The target was bacterial molybdopterin-guanine dinucleotide biosynthesis protein A.

Target sequence: MHRIIEIKPLENFKVWLKFSDGVEGTIDLSDIAGKGVFASFNDPKYFHAVFIDPATHTLAWPGGIDLCPDSLYTEITGVEIHSQLTHA

Starting nanobody, numbered sequentially along the chain: QLQLVESGGGLVQPGGSLRLSCEASGFVFSFSIMYWYRQAPGKQRELVAFITSSGRTNYADSVKGRFTISRDNAKNTVYLQMNSLRPEDTAIYYCAKKLFTIGGKSAYWGKGTPVTVSS

A model of the two together, with the target as the first chain:
């Protein structure tokens, strides 16, 4: 399991992440910011309140938005860690 | 509502080419990880290729050098260019979208497009 161990919110809807295996990279959330459940990202105080959920080690925001570490890992590295995807 | 619609499948001779398309709606396509899977009769569904939001690509060993995945964010479409087709490529090909907000192996799936490679 790849856990997020360090994060840094950056300018322009970006977040830098570091994983437990030492992998690090930046995720660009600009295309989702302000849309649907991500409407609050347009408030910079809200966006910069991003944290690592201490129970799940997810990338999380107040109010219950979170992003799955395994999907973020795949986005950063181009490596799929699951042998099979399932139906949602 | 989220929808993935595959097209471009058909009957083709060995050594031929096909281009599959998957048109997406109901989500922000430019922030997505998009997949092609295939399932041959009597076999489990297997990964063919995927492409990240930033354009990183990955391919199953069995298709490297023959298949190319690409995306056109302006058209909300992901493509699979399949060259040098072989009978073992015969399968139903599925488009899938990985979820970021639910566990890391959950995905939405299209209905699939059949590909038959036969002399």
């Amino acid at each position: 399991m790849h856990r997020i161990i360090e994060i840094k919110p950056l300018e322009n809807f970006k977040v830098w992440l570091k994983f437990s295996d030492g992998v690090e990279g930046t995720i660009d959330l600009s295309d989702i910011a302000g849309k649907g459940v991500f409407a609050s990202f347009n408030d910079p105080k809200y966006f910069h309140a991003v944290f690592i959920d201490p129970a799940t080690h997810t990338l999380a925001w107040p109010g219950g938005i979170d992003l799955c570490p395994d999907s973020l890992y795949t986005e950063i590295t181009g490596v799929e860690i699951h042998s099979q995807l399932t139906h949602a | 509502q989220l929808q993935l619609v595959e097209s471009g499948g058909g009957l083709v001779q060995p050594g031929g080419s096909l281009r599959l398309s998957c048109e997406a709606s109901g989500f922000v396509f430019s922030f997505s990880i998009m997949y092609w899977y295939r399932q041959a009769p009597g076999k489990q569904r297997e990964l063919v290729a995927f492409i990240t939001s930033s354009g990183r690509t990955n391919y199953a060993d069995s298709v490297k050098g023959r298949f190319t995945i690409s995306r056109d964010n302006a058209k909300n479409t992901v493509y699979l260019q399949m060259n040098s087709l072989r009978p073992e490529d015969t399968a139903i090909y599925y488009c899938a979208k990985k979820l970021f907000t639910i566990g890391g192996k959950s995905a939405y799936w299209g209905k699939g497009t059949p590909v038959t490679v036969s002399s």

Nothing was measured in the lab; every structure and outcome here is a computed prediction.

Round 1 made F100N/A107P in the binder's CDR3. F100 had packed against target L67, S71, L72 and E75, while A107 lay against target L85 and formed backbone hydrogen bonds with T86 and A88. Carrying both substitutions, the nanobody was predicted to bind worse than the starting design, which remained the template. N100 kept only its backbone bond to target C68, and P107 merely grazed Q84. Either could have been responsible, since asparagine lacks the ring's packing surface and proline has no backbone NH to donate.

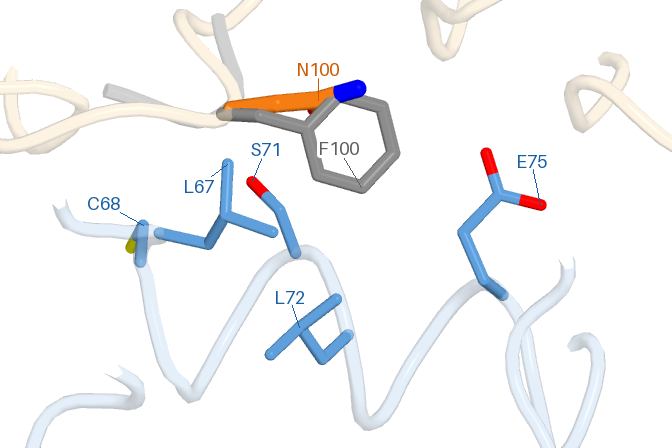
F100N near target L67, C68, S71, L72 and E75, with the old side chain gray, the new one orange and target residues blue. Here and below, any dashes link polar atoms that lie close in one sampled model; only those that persist from model to model count as bonds in the text.

Round 2 tried G103W in CDR3, where the glycine had only brushed target C68. Judged against the template, the variant's predicted hold was far looser. The tryptophan reached target M1, T56, T58 and P69, but binder K98 stopped packing on target S71. The new contacts may not have repaid the loss of glycine's flexibility in this loop.

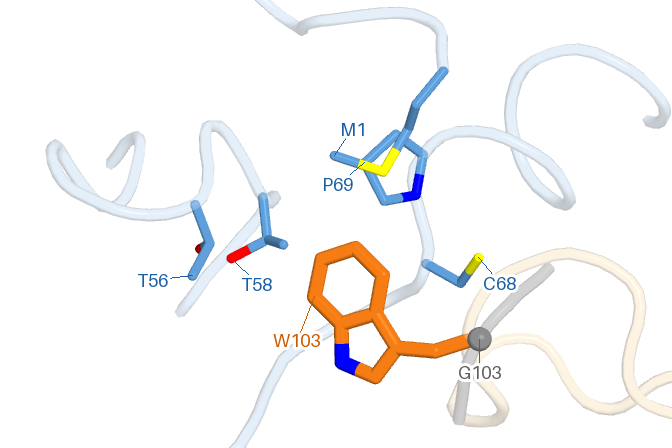
G103W with target M1, T56, T58, C68 and P69.

Round 3 introduced Y35N/K98R. In CDR1, Y35 had hydrogen-bonded to target E80 and packed on E80 and L85; in CDR3, K98 had touched target S71 and formed a salt bridge with E80. The change increased predicted affinity, and this variant became the template. N35 scarcely reached the target, whereas R98 kept the salt bridge, hydrogen-bonded to S71 and packed on L85. Arginine's broader reach plausibly outweighed the lost tyrosine contacts, although neither substitution was tested alone.

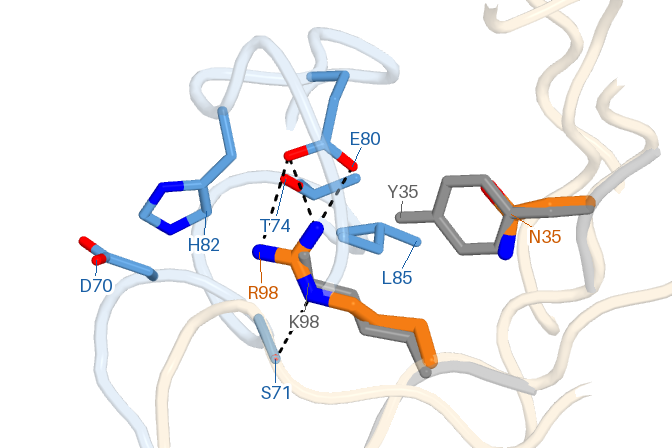
Y35N/K98R among target S71, T74, E80 and L85.

Round 4 made S54N/T101V. The backbone of S54 in CDR2 had bonded to target E75, and T101 in CDR3 had skimmed target D66 and C68. Predicted binding deteriorated sharply relative to the template. The variant could not be placed reliably on the target, and the modest original contacts did not explain so large a loss.

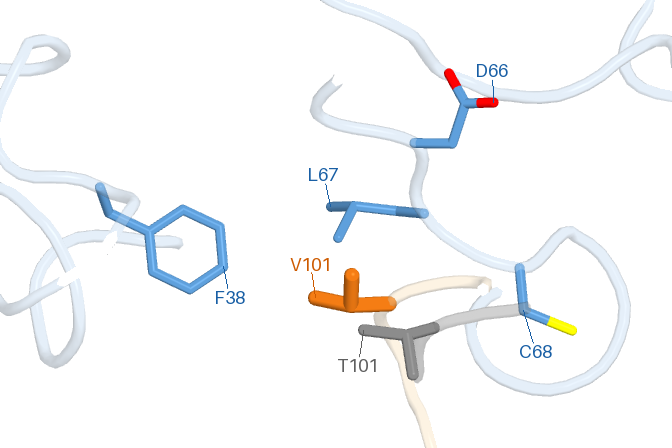
T101V beside target F38, D66, L67 and C68.

Round 5 tested A107Y, replacing the CDR3 alanine that rested on target L85 and paired with the backbone of T86 and A88. With tyrosine there, the binder was expected to bind far worse than the template. No dependable complex emerged. Backbone pairing draws the chains close together, which probably left no room for an aromatic ring.

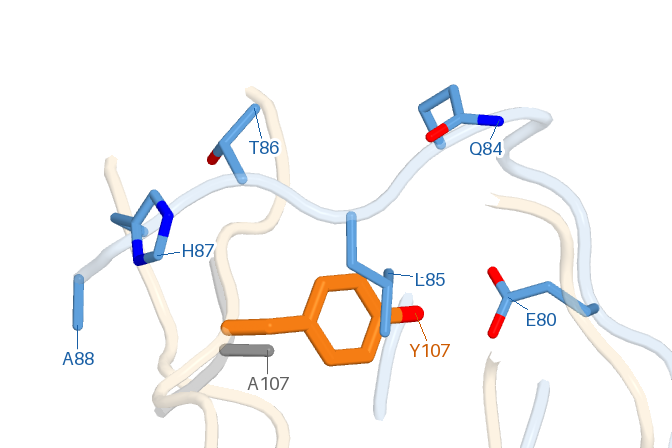
A107Y laid onto the template's pose, with target E80 and Q84 through A88.

Round 6 combined G104S/A107N in CDR3. G104 had lightly touched target C68, D70, S71 and H82, while A107 lay along target L85, T86 and A88. The modelled grip was looser than the template's. S104 only grazed C68, N107 had no persistent contact, and binder framework residues Y37 and R45 lost target L85 and Q84, respectively. This suggested that the target's C-terminal tail had loosened, though either substitution could have contributed.

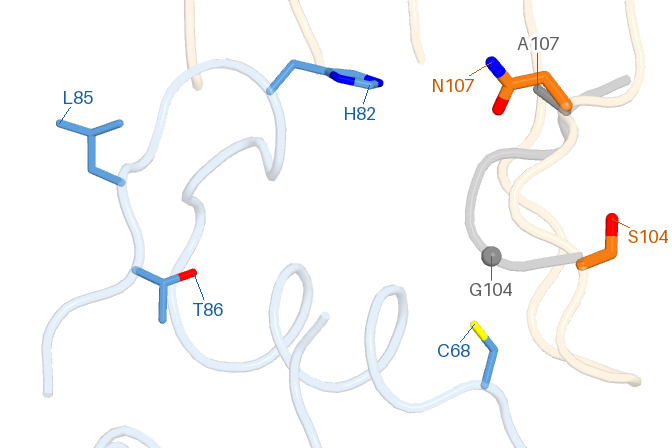
G104S/A107N with target C68, H82, L85 and T86.

Round 7 made R98G, removing the CDR3 side chain that linked target S71, E80 and L85. This greatly decreased the computed affinity, and no trustworthy pose remained. The arginine probably tied the target's helix to the following loop through charge, hydrogen bonding and packing, a job glycine could not take over.

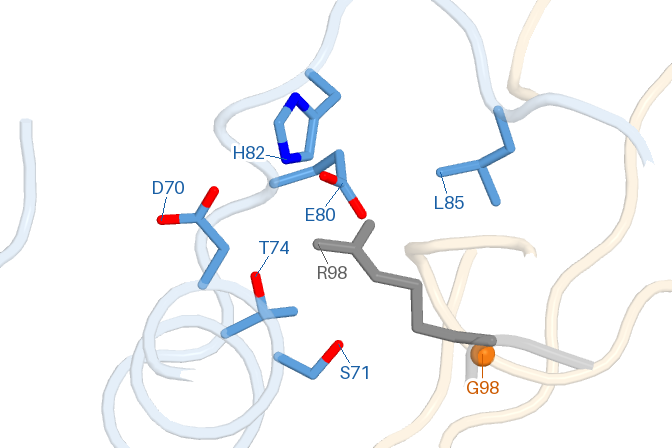
R98G laid onto the template's pose, near target S71, E80 and L85.

Round 8 tried R56N in CDR2, where the arginine had hydrogen-bonded to the backbone of target I76 and packed on G78. Predicted binding fell far below the template's, and the binder's position became uncertain. Asparagine may have been too short to reach the end of the helix, and losing a positive charge may have mattered on this acidic target.

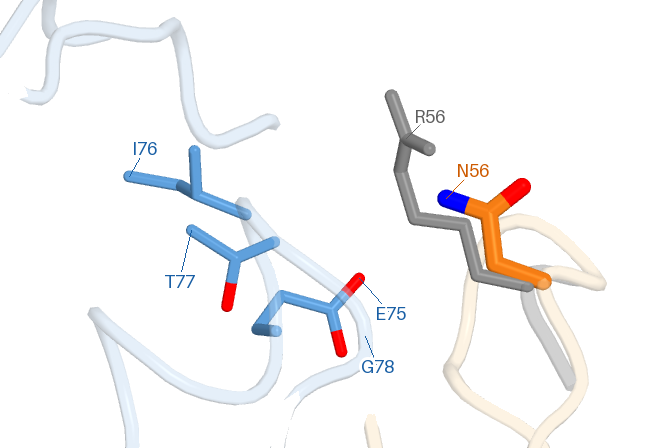
R56N laid onto the template's pose, beside target E75 through G78.

Round 9 placed A107V at the CDR3 position facing target L85, T86 and A88. Carrying valine, the binder was predicted to bind worse than the template. V107 made no lasting contact, and binder Y37 and R45 again let go of the tail, although binder I33 and I102 gained packing on target S71 and C68, respectively. Even a small branched side chain appeared to be more than this site could accommodate.

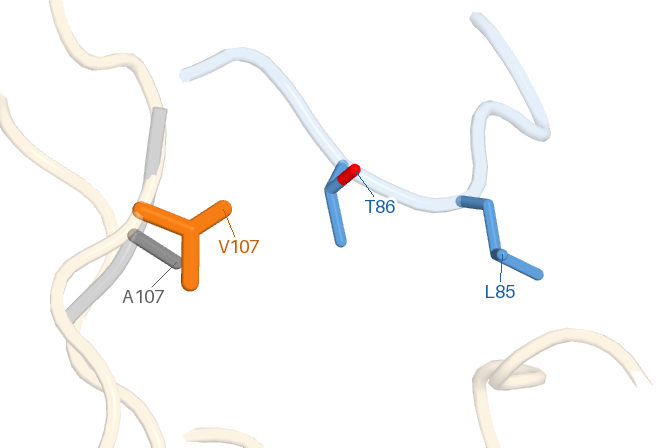
A107V beside target L85 and T86.

Round 10 made I102S in CDR3, where the isoleucine had only just reached target D66. The variant's predicted hold was firmer than the template's, so it was carried forward. S102 had no stable target contact, but binder Y37 gained a hydrogen bond to the backbone of target L85, and binder L47 packed on target E80; binder L99 lost its packing on target A88. The benefit was presumably indirect, perhaps because a small polar residue suited a loop position with little to pack against.

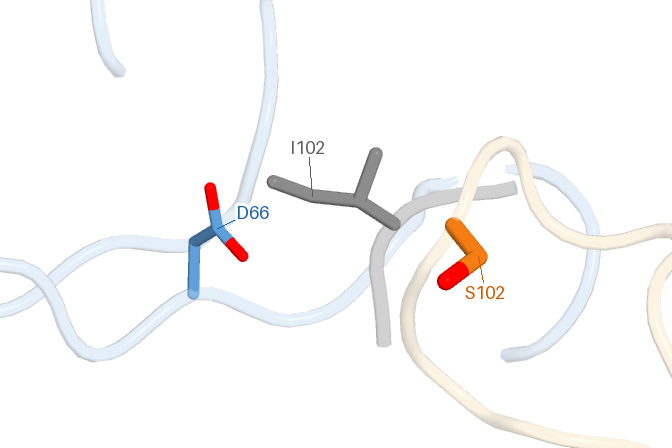
I102S near target D66.

Round 11 tested V28M in CDR1, where valine had nestled against target D31 and I32. The substitution markedly decreased predicted affinity. Methionine kept I32 and reached target F38, but no longer packed on D31, and binder S30 lost its hydrogen bond to that aspartate. The longer side chain may have nudged CDR1 out of position.

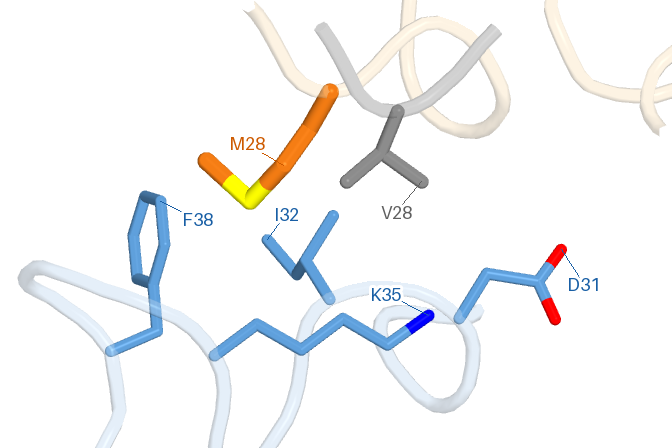
V28M with target D31, I32, K35 and F38.

Round 12 introduced N35Y/R56K. N35 in CDR1 had hardly touched target L85, while R56 in CDR2 had bonded to the backbone of target I76 and packed on T77 and G78. Modelled binding improved, making this the new template. The restored Y35 regained its hydrogen bond to target E80 and its packing on E80 and L85, now alongside binder R98. K56 packed on target I76 and G78 without arginine's hydrogen bond. The tyrosine contacts offered a plausible explanation, but the two effects could not be separated.

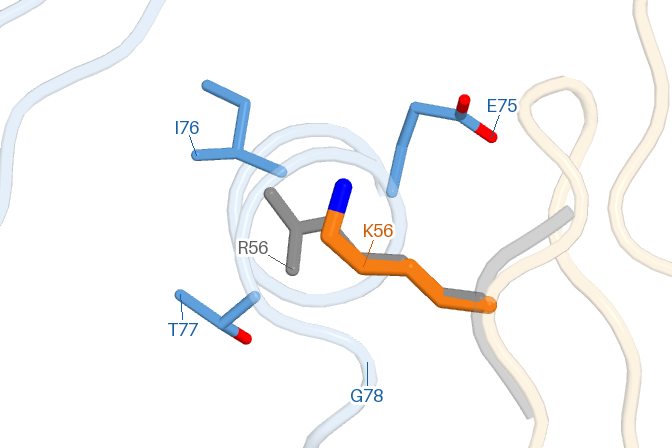
R56K beside target E75, I76, T77 and G78.

Round 13 made N58D/G104Y. N58 in CDR2 had hydrogen-bonded to the backbone of target G78, and G104 in CDR3 had brushed target C68, D70, S71 and H82. With this pair, the binder was expected to bind far worse than the template. There was no reliable structure to inspect. Aspartate cannot ordinarily donate a side-chain hydrogen bond, and tyrosine might have crowded the loop, so either could have done the damage.

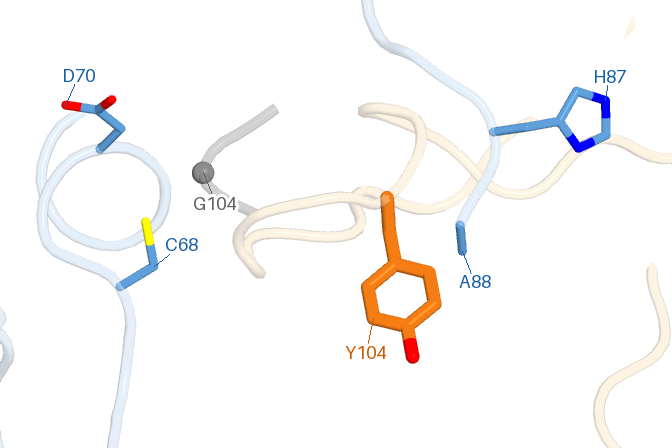
G104Y laid onto the template's pose, with target C68, D70, H87 and A88.

Round 14 tried F31V/K56I. F31 in CDR1 had covered target L29 and I32, and K56 in CDR2 had lain against target I76 and G78. Compared with the template, the computed hold was much looser. V31 touched target D28 instead, and I56 packed on T77 and G78. Binder K97 gained a salt bridge to target D31, but binder V28 lost target I32, and S30 lost its bond to D31. CDR1 seemed to have shifted without its aromatic anchor, though the lost lysine charge may also have counted.

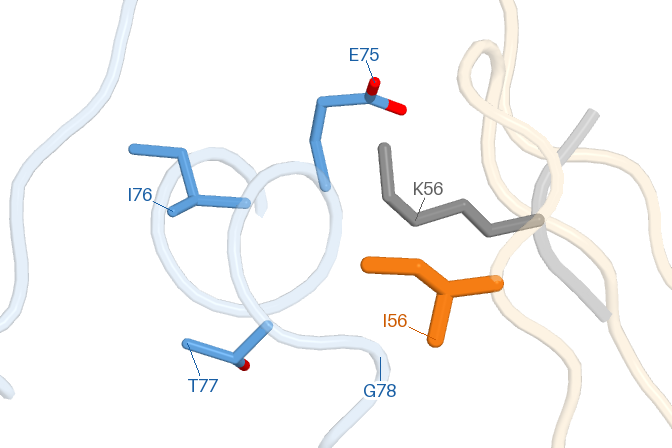
K56I beside target E75, I76, T77 and G78.

Round 15 combined Y35F/S54R. The hydroxyl of Y35 in CDR1 had bonded to target E80, and the backbone of S54 in CDR2 to target E75. Together the substitutions decreased predicted affinity. F35 still packed on E80 and L85 but lacked the hydrogen bond. R54 kept its backbone bond and added a salt bridge to target D28, while binder K56 lost target I76. The new charge pair apparently did not make up for those losses.

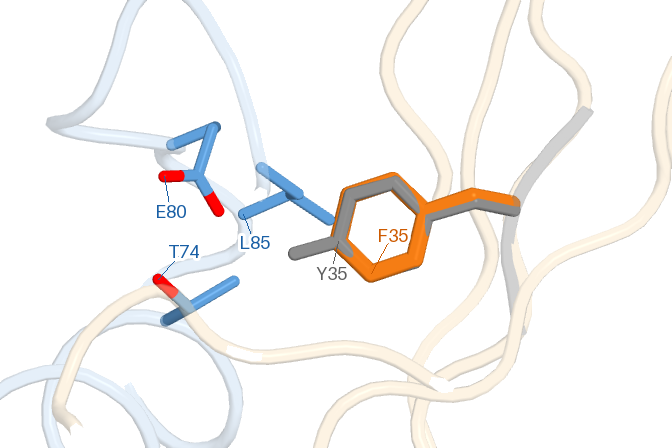
Y35F with target T74, E80 and L85.

Round 16 made F31M/K105S. F31 in CDR1 had packed on target L29 and I32; K105 in CDR3 had packed on target H82 and T86 and paired with the T86 backbone. Predicted binding deteriorated severely against the template. Yet M31 retained both partners, and S105 kept the backbone pairing while adding hydrogen bonds to T86. Binder V28, R98 and L99 lost some packing, but the contacts did not readily account for the size of the drop.

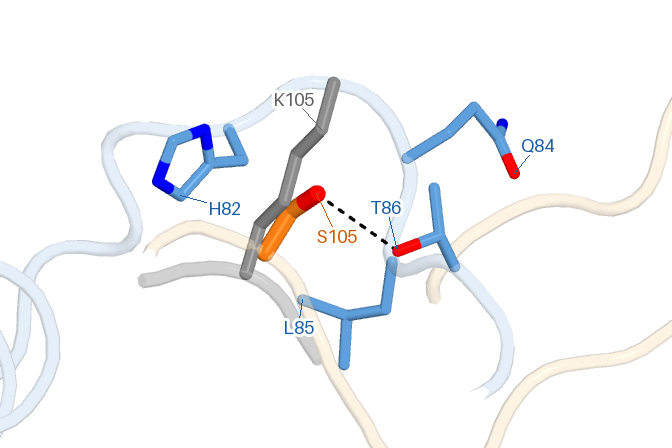
K105S among target H82, Q84, L85 and T86.

Round 17 tested F31A/S53N, replacing the CDR1 ring on target L29 and I32 and the CDR2 serine that held target E75 through both backbone and side chain. Carrying these, the binder was predicted to bind far worse than the template, and no convincing pose was found. Alanine probably left the hydrophobic patch uncovered, while asparagine may have upset the close hydrogen bonding around E75.

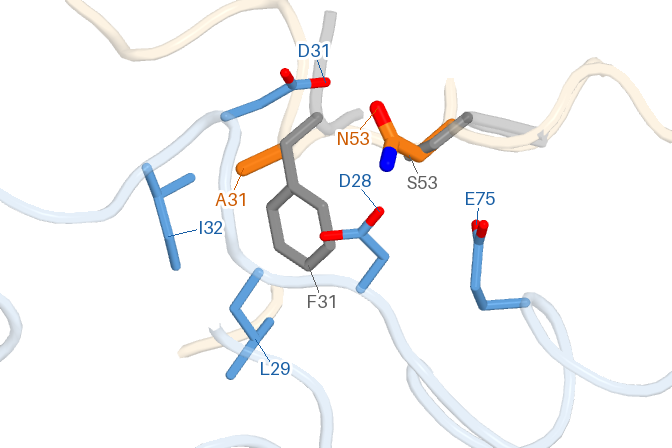
F31A/S53N with target L29, D31, I32 and E75.

Round 18 introduced S54D/R98K. S54 in CDR2 had made a backbone bond to target E75, and R98 in CDR3 had engaged target S71, E80 and L85. The modelled hold was far weaker than the template's, with no well-defined complex. Lysine at 98 had supported a bound pose in the starting design, so repulsion between binder D54 and target E75 was a reasonable suspect, though it was not isolated.

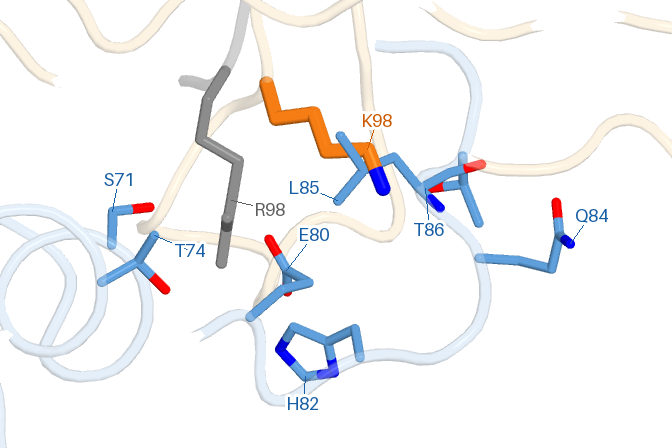
R98K laid onto the template's pose, near target S71, E80 and L85.

Round 19 made S30H/T52Y. S30 in CDR1 had hydrogen-bonded to target D31, and T52 in CDR2 had packed on target E75. The change greatly decreased predicted affinity and left the binding mode unresolved. Both substitutions put rings where small residues had met the target closely, so crowding at either site was plausible.

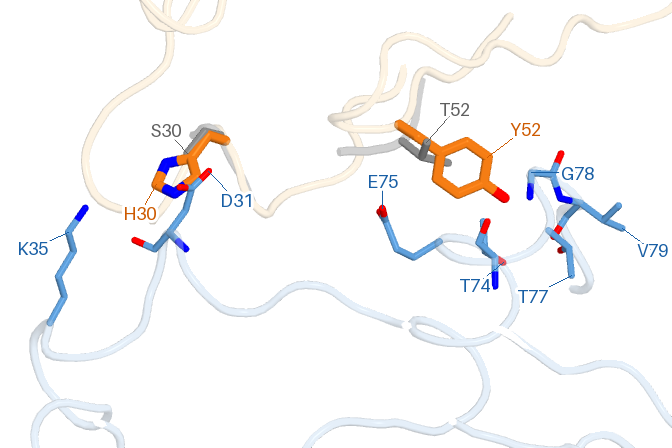
S30H/T52Y laid onto the template's pose, with target D31, K35, T74 and E75.

The best design overall was the round 12 template, which had a confidently modelled interface and was predicted to bind far better than the start. It carried R56K/K98R/I102S, position 35 having returned to tyrosine.

Final sequence: QLQLVESGGGLVQPGGSLRLSCEASGFVFSFSIMYWYRQAPGKQRELVAFITSSGKTNYADSVKGRFTISRDNAKNTVYLQMNSLRPEDTAIYYCAKRLFTSGGKSAYWGKGTPVTVSS

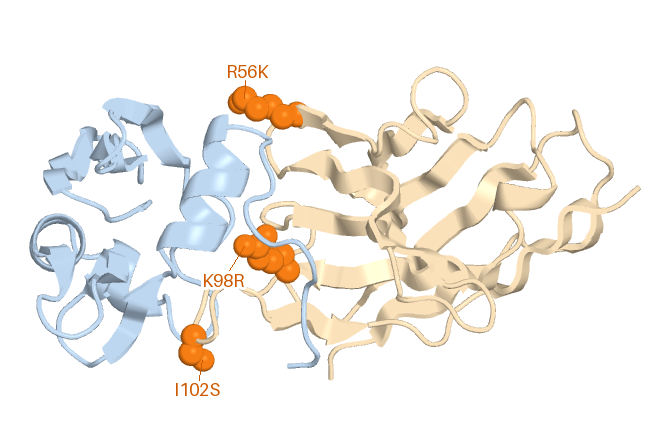
The whole final complex, with the target pale blue, the binder pale orange and the side chains of R56K/K98R/I102S as orange spheres.

Taken together, the predictions favored a binder that gripped the target's helix from D70 to T77 and the tail beyond it. At the center, they favored arginine at binder position 98 and tyrosine at 35, both engaging target E80 and L85, with an aromatic F100 against the helix. Along the tail, binder K105 and A107 paired with the target backbone, supported by framework Y37, R45 and W109. Alanine at 107 outranked every variant that replaced it.

In CDR1, the preferred arrangement was a compact V28 and an aromatic F31 on the hydrophobic patch around target I32, with S30 bonding to target D31. In CDR2, it was small polar residues at 52 to 54 around target E75, F50 packed from target T74 to E80, a long basic side chain at 56, and asparagine at 58 against the target backbone. The tip of CDR3 fared best with serine at 102 and glycines at 103 and 104.

The predictions argued against extra bulk at binder positions 28, 103 and 107, and against short, neutral residues at 56 and 98. Less certainly, because the substitutions came in pairs, they disfavored acidic residues at 54 and 58 and the loss of the rings at 31 and 100. Added contacts alone were a poor guide, as several variants reached new target residues and were still predicted to bind worse.